A binder for this site on the small subunit of acetolactate synthase from Eubacteriales faced a mixed chemical problem. The largely helical surface placed nonpolar side chains, which favor burial, beside charged ones, which need water or a polar partner. An interface score from a model of the complex underlay every outcome below, so structures and effects alike were computed, not measured.

Target sequence: MTQTISVLVENRAGVLNRITGLFARRAFNIESLAVGVTDDKNISRITIIVDSGNNVVEQVEKQLNKLVDVIKVRTLDEKSLIGRELIITKVSTTAKTRQDVSNLCQIMGARIADITSTTMTLELSDTPERVDLFESLLRPFSILEVARTGVIAVQKGSGKI

Starting design, a 63-residue minibinder: RLTISVSPSNEDEKRAALDEALEQLAELYRESGEISFEEFRDGLQALSAWSRSDALSFTYEFN

Structure prediction before any mutation:
């Protein structure tokens, strides 16, 4: 079972190091971590995906709240969140397979960001499940590299963190 | 003969059905090895054509 934790932090040097140090010392199983600045340049938002039961999530929240730079911690409701991840991937193509990869992009809603005589660079922003599907459908072609951001998420509705 | 079949009730459900069919195609190739790379490409082309069509149902048989 995976859960999504949203964290607001002061955007200061060393903050991420202190958070990752906490996870290392506590052996928390973190599946992904994504960081970006908010509309306030002094505040960053971290999205953490954990594969754990509720007790572990409560421990993660409690330990994060002890850090001086942490402003707020909230576990999102998995049934009412909007979560997205970006994948950028480069595949090796031939004249024979180029149309197949193009067709896959059209089906999945991916963009072709670059084309050379031997490669195609593709991007998709979607749910992590659809990003996983896209990557799995690309495996039969020769994948040269993959970059994934990890998930970012917000809660549906009028509330905020 | 192996088949992929999905029958969405309306156009709004066609996107989810397309994802389901793509998952079946990936499973047949990657997990079971029951289809070849050329059969995988043929299936993908058929799904691409269906996605652009007005048809609601899709059935595809592999050789």
């Amino acid at each position: 079972m995976t859960q999504t934790i949203s964290v607001l932090v002061e955007n200061r040097a060393g903050v991420l190091n202190r958070i990752t140090g906490l996870f290392a010392r506590r052996a928390f199983n973190i599946e992904s971590l994504a960081v970006g600045v908010t509309d306030d340049k002094n505040i960053s938002r971290i999205t953490i995906i954990v594969d754990s039961g509720n007790n572990v999530v409560e421990q993660v929240e409690k330990q994060l709240n002890k850090l001086v730079d942490v402003i707020k911690v909230r576990t999102l409701d998995e049934k009412s969140l909007i979560g997205r991840e970006l994948i950028i991937t480069k595949v090796s193509t031939t004249a024979k397979t180029r149309q197949d990869v193009s067709n896959l992009c059209q089906i999945m809603g991916a963009r072709i960001a670059d084309i050379t005589s031997t490669t195609m660079t593709l991007e998709l922003s979607d749910t992590p499940e659809r990003v996983d599907l896209f990557e799995s459908l690309l495996r039969p072609f020769s994948i040269l590299e993959v970059a994934r951001t990890g998930v970012i998420a917000v809660q549906k509705g009028s509330g905020k963190i | 003969r192996l088949t992929i079949s999905v029958s969405p009730s309306n156009e709004d459900e066609k996107r989810a059905a397309l994802d389901e069919a793509l998952e079946q195609l990936a499973e047949l190739y990657r997990e079971s090895g029951e289809i070849s790379f050329e059969e995988f490409r043929d299936g993908l082309q058929a799904l691409s054509a269906w996605s652009r069509s007005d048809a609601l149902s899709f059935t595809y048989e592999f050789n």

The binder presented two helices to the target. Target L104, I107, M108, L133, L137, P140 and F141 formed the nonpolar surface, bordered by K96, D100, R130 and R139. Each mutant was compared with the baseline, the best design up to that point.

## A16E and E23K

Together, A16E and E23K in the binder's first helix increased predicted affinity, and both entered the baseline. Position 16 had no consistent target contact as either residue, while K23 lay against target L133 as E23 had. Binder L22 lost contact with target I107. These contacts did not explain the gain, and neither change could be credited alone.

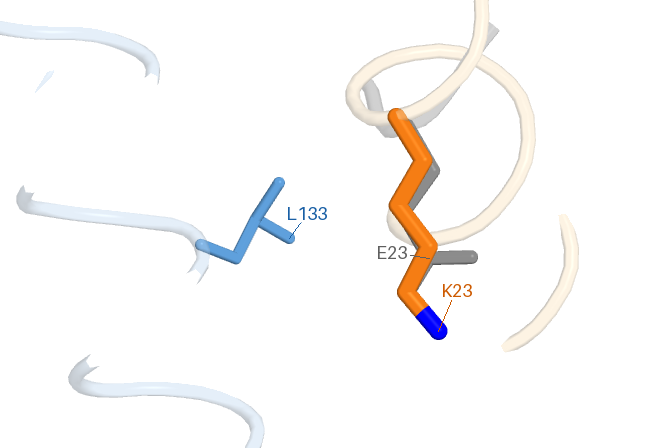
E23K near target L133, with the old side chain in gray, the new one in orange and target residues in blue. In every panel, a dashed line is a polar contact in that particular model; the description keeps to bonds found in a majority of the models.

## R41L

The R41L mutant, changed in the second helix, ranked lower and was dropped. The arginine had formed a salt bridge with target D100 and a hydrogen bond to the backbone of target K96. Leucine touched D100 and F141 but could form neither polar bond, which probably accounted for the loss.

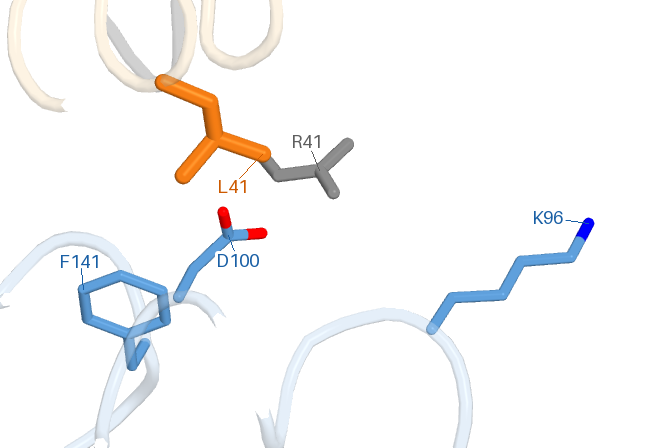
R41L with target K96, D100 and F141.

## P8A

P8A left predicted affinity essentially unchanged and was not kept. Neither proline nor alanine engaged the target consistently from this binder loop.

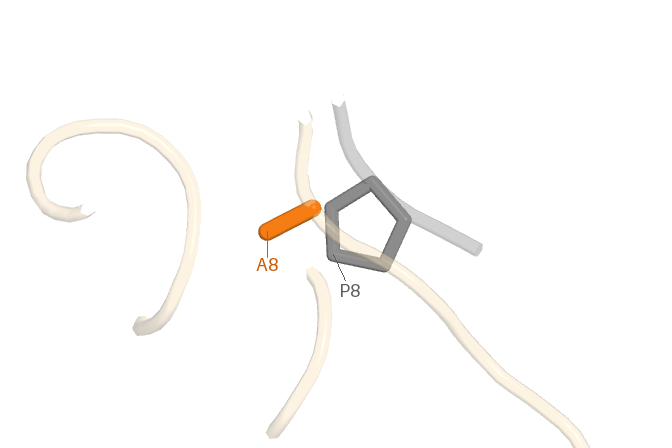
P8A, with no target residue close enough to be drawn.

## L22F

The calculation disfavored L22F, so leucine stayed. From the first helix, L22 had rested against target L133 and L137, and phenylalanine also reached L104 and I107. However, binder L44 lost target L104, while binder R41 gained target T97. The ring may have crowded neighboring side chains despite its wider reach.

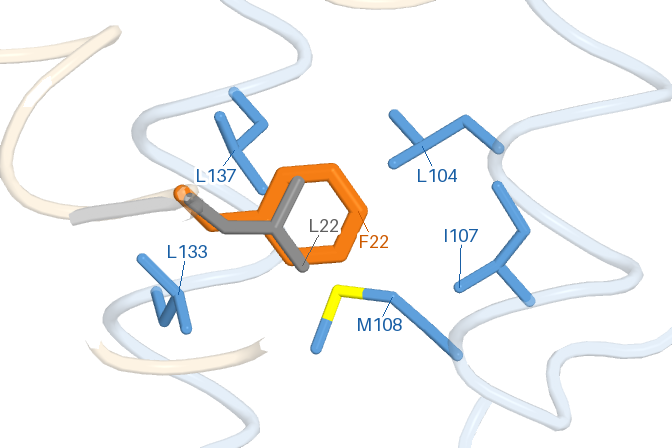
L22F among target L104, I107, M108, L133 and L137.

## L47I

With L47I, the design was more likely to bind, by the model, and became the baseline. Leucine at this second-helix position had made no lasting target contact, and isoleucine only grazed target I107. Binder L22 gained target M108 and binder L44 gained target D100, while binder L18 lost I107. The benefit may have come indirectly, from a shift in how the helices were seated.

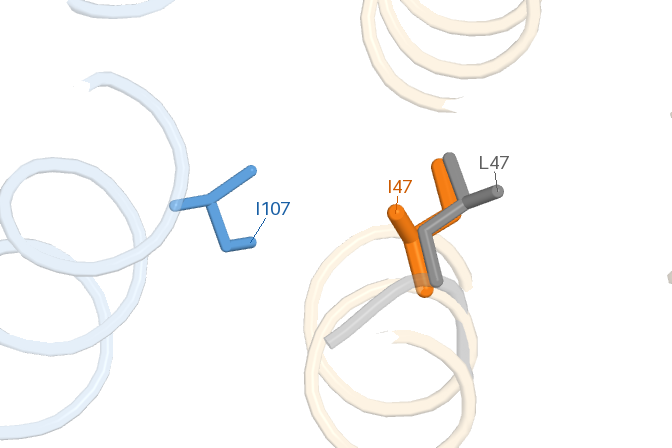
L47I beside target I107.

## L25M and Y29W

The mutant combining L25M and Y29W ranked about level with the baseline and was set aside. Both positions lay in the first helix. Methionine added a faint contact with target L137, and tryptophan covered target P140 as tyrosine had. Binder D19 lost target L133, and binder R30 moved away from target R139. Whether the changes were individually neutral or offset each other was unresolved.

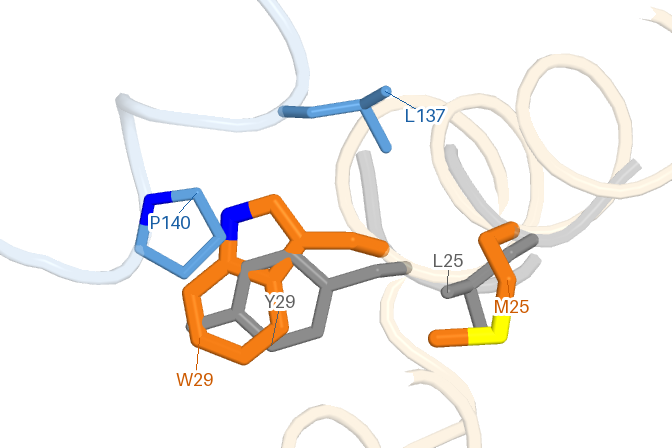
L25M and Y29W with target L137 and P140.

## F40R

F40R was predicted to bind far worse and was discarded. In the second helix, phenylalanine had fitted against target L137, P140 and F141. The model could not place the arginine mutant reliably, so its contacts were unknown. Burying a charge against this nonpolar patch was probably costly.

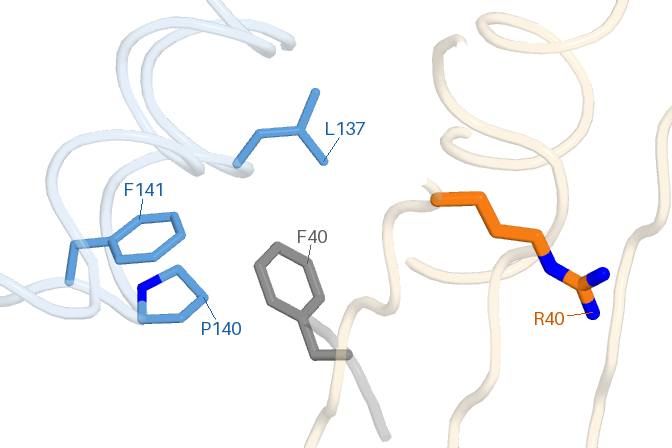
F40R, overlaid on the earlier design's pose, with target L137, P140 and F141.

## R30N

Predicted affinity increased with R30N, which was carried forward. The first-helix arginine had lain against target R139, bringing two positive charges together. The shorter, neutral asparagine instead formed a hydrogen bond to the backbone of target S136. Relief of repulsion, the new bond or both could have produced the gain.

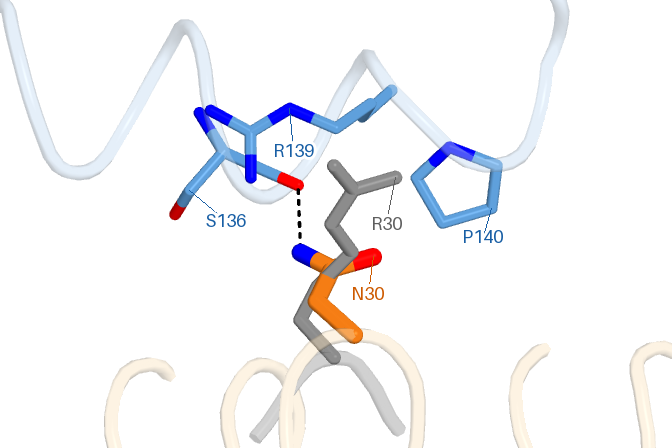
R30N with target S136, R139 and P140.

## R41W

R41W ranked far lower and was not adopted. No dependable bound arrangement emerged for this mutant. Like leucine, tryptophan could not reproduce the arginine's salt bridge to target D100, and its rigid bulk may also have obstructed the approach to the K96 backbone.

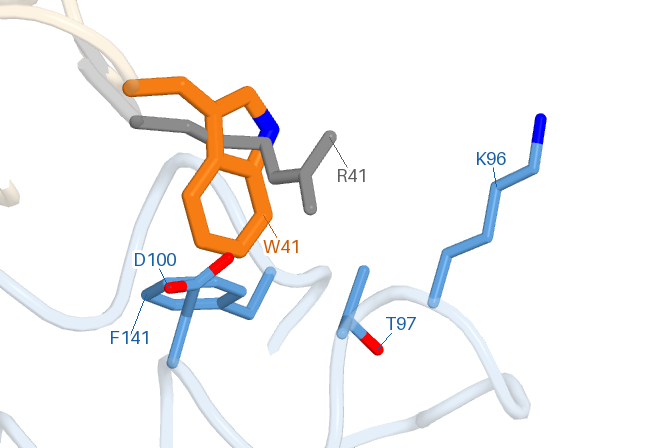
R41W with target K96, T97, D100 and F141.

## R15Q

The calculation was largely indifferent to R15Q, and the baseline stood. Arginine in the first helix had only brushed target I107. Glutamine formed a hydrogen bond to that residue's backbone, and binder L22 gained target L104. A bond at the edge of the site may simply replace one made to water, for little net benefit.

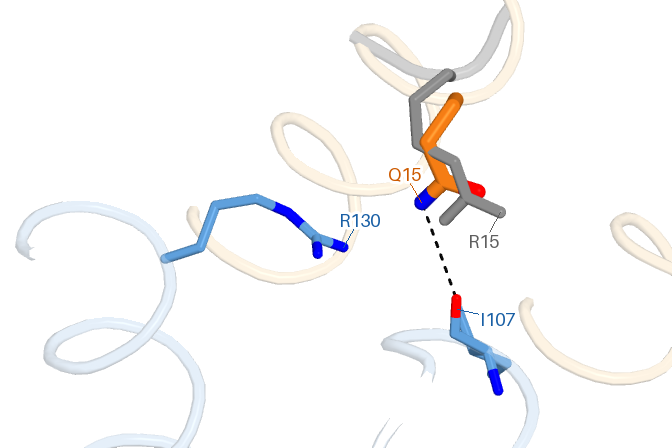
R15Q with target I107 and R130.

## L22W

The L22W mutant was less likely to bind, by the model, and was dropped. Tryptophan kept the leucine's contacts with target M108, L133 and L137 and added L104 and I107. Binder N30 gained target R139, but binder A26 lost target L137, and binder R41 and L44 no longer nestled against target D100. As with phenylalanine, extra bulk appeared to disturb the surrounding fit.

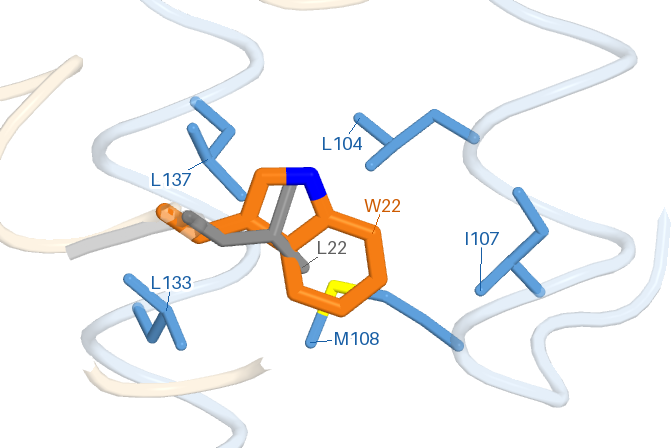
L22W among target L104, I107, M108, L133 and L137.

## F37L

Predicted affinity decreased with F37L, so phenylalanine was retained. Its ring had extended from the second helix across target T97, P140 and F141, whereas leucine reached only P140. Nonpolar character alone was apparently insufficient without the ring's breadth.

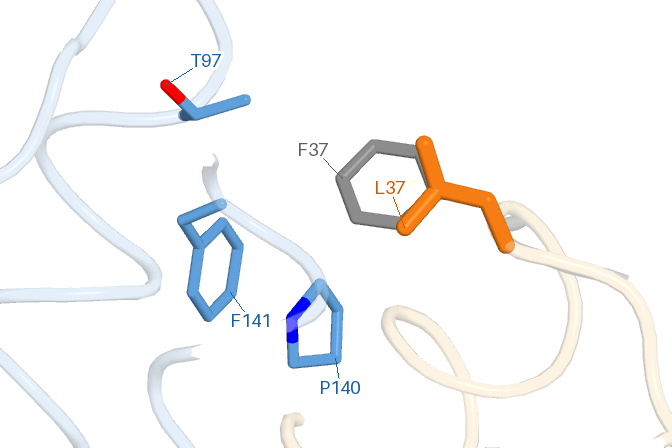
F37L with target T97, P140 and F141.

## F40Q

F40Q was strongly disfavored by the calculation and was discarded. Glutamine kept contact with target P140 but gave up L137 and F141. Binder R41 gained target F141 as binder L44 lost it, and binder D19 lost target L133. Even an uncharged polar group thus seemed a poor substitute for the ring on this patch.

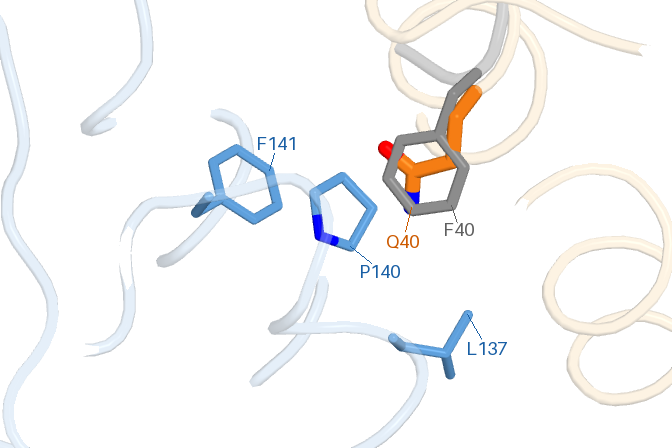
F40Q with target L137, P140 and F141.

## R15N and F40L

Combined, R15N and F40L were predicted to bind worse, and neither was kept. Asparagine lost the marginal contact with target I107, while leucine touched P140 but not L137 or F141. Binder L22 gained target L104 and I107, binder L25 gained L137, and binder D19 lost L133. The other position 40 mutants made the missing ring a plausible cause, but the two changes were not tested separately.

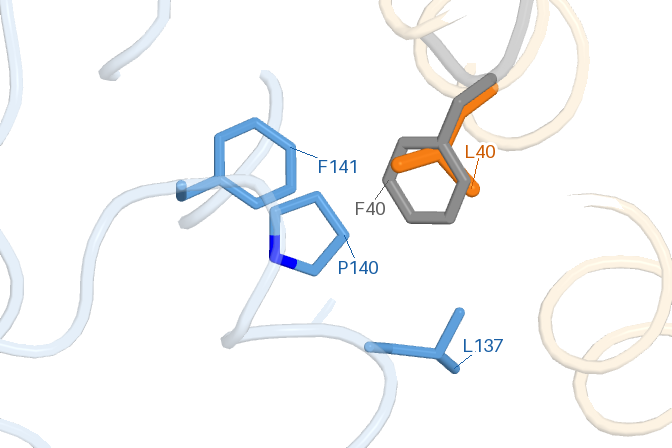
F40L with target L137, P140 and F141.

## L22I

L22I caused a large decrease in predicted affinity and was rejected. Isoleucine kept target L133 and L137 but exchanged M108 for I107. Binder I47 settled against I107, and binder D19 lost L133. These modest shifts did not readily explain so large a drop. Because an isomer and both aromatic residues ranked below leucine, the position appeared to select for shape as well as size.

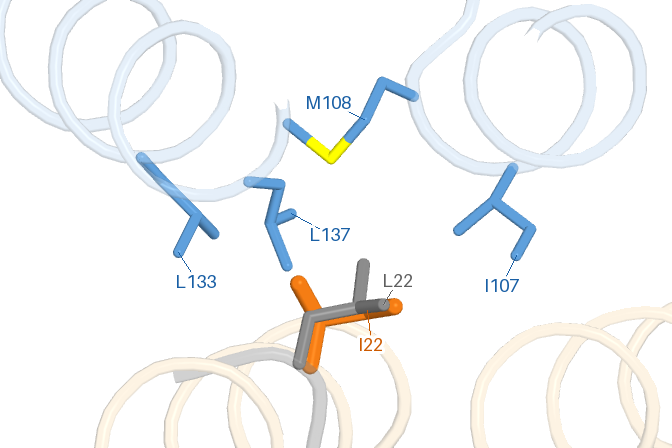
L22I with target I107, M108, L133 and L137.

## K23V

The K23V mutant ranked lower, leaving the baseline unchanged. Valine made fuller contact with target L133 than the lysine, which barely reached it, so the contacts did not explain the result. Valine's weaker tendency to form a helix may have contributed.

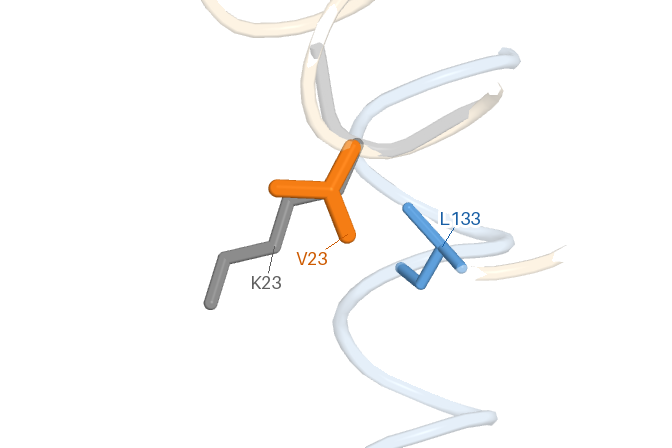
K23V beside target L133.

## The resulting design

The best design carried A16E, E23K, R30N and L47I. It ranked far higher than the starting design, and its interface was predicted with confidence.

Final sequence: RLTISVSPSNEDEKREALDEALKQLAELYNESGEISFEEFRDGLQAISAWSRSDALSFTYEFN

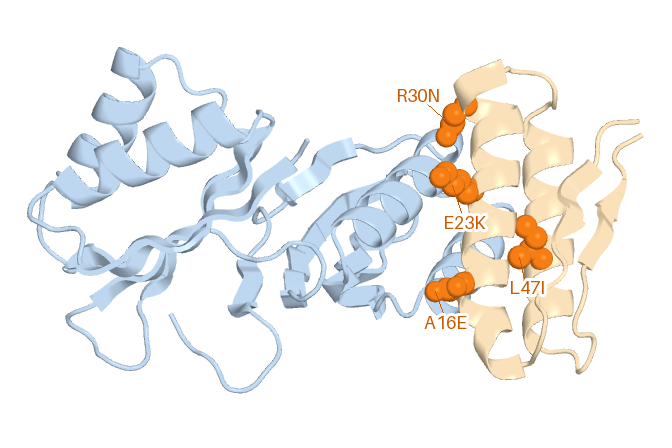
The final complex, with the target in pale blue, the binder in pale orange and side chains that differ from the start as orange spheres.

## What the predictions favored

The predictions favored a closely fitted nonpolar core: leucine at binder position 22 against target M108, L133 and L137, and phenylalanines at 37 and 40 over target P140 and F141. Binder A26, Y29 and L44 completed this surface, and isoleucine was preferred to leucine at 47.

Around the core, they favored matched polar groups: binder R41 for target D100 and the K96 backbone, and neutral N30 for the target S136 backbone. Binder D19 paired with target R130, although it was never varied.

The calculation disfavored aromatic bulk or isoleucine at 22, leucine at 37, polar or charged side chains at 40, nonpolar replacements at 41, valine at 23, and arginine at 30 beside target R139. Added contacts brought no predicted benefit when they came at the expense of the surrounding fit.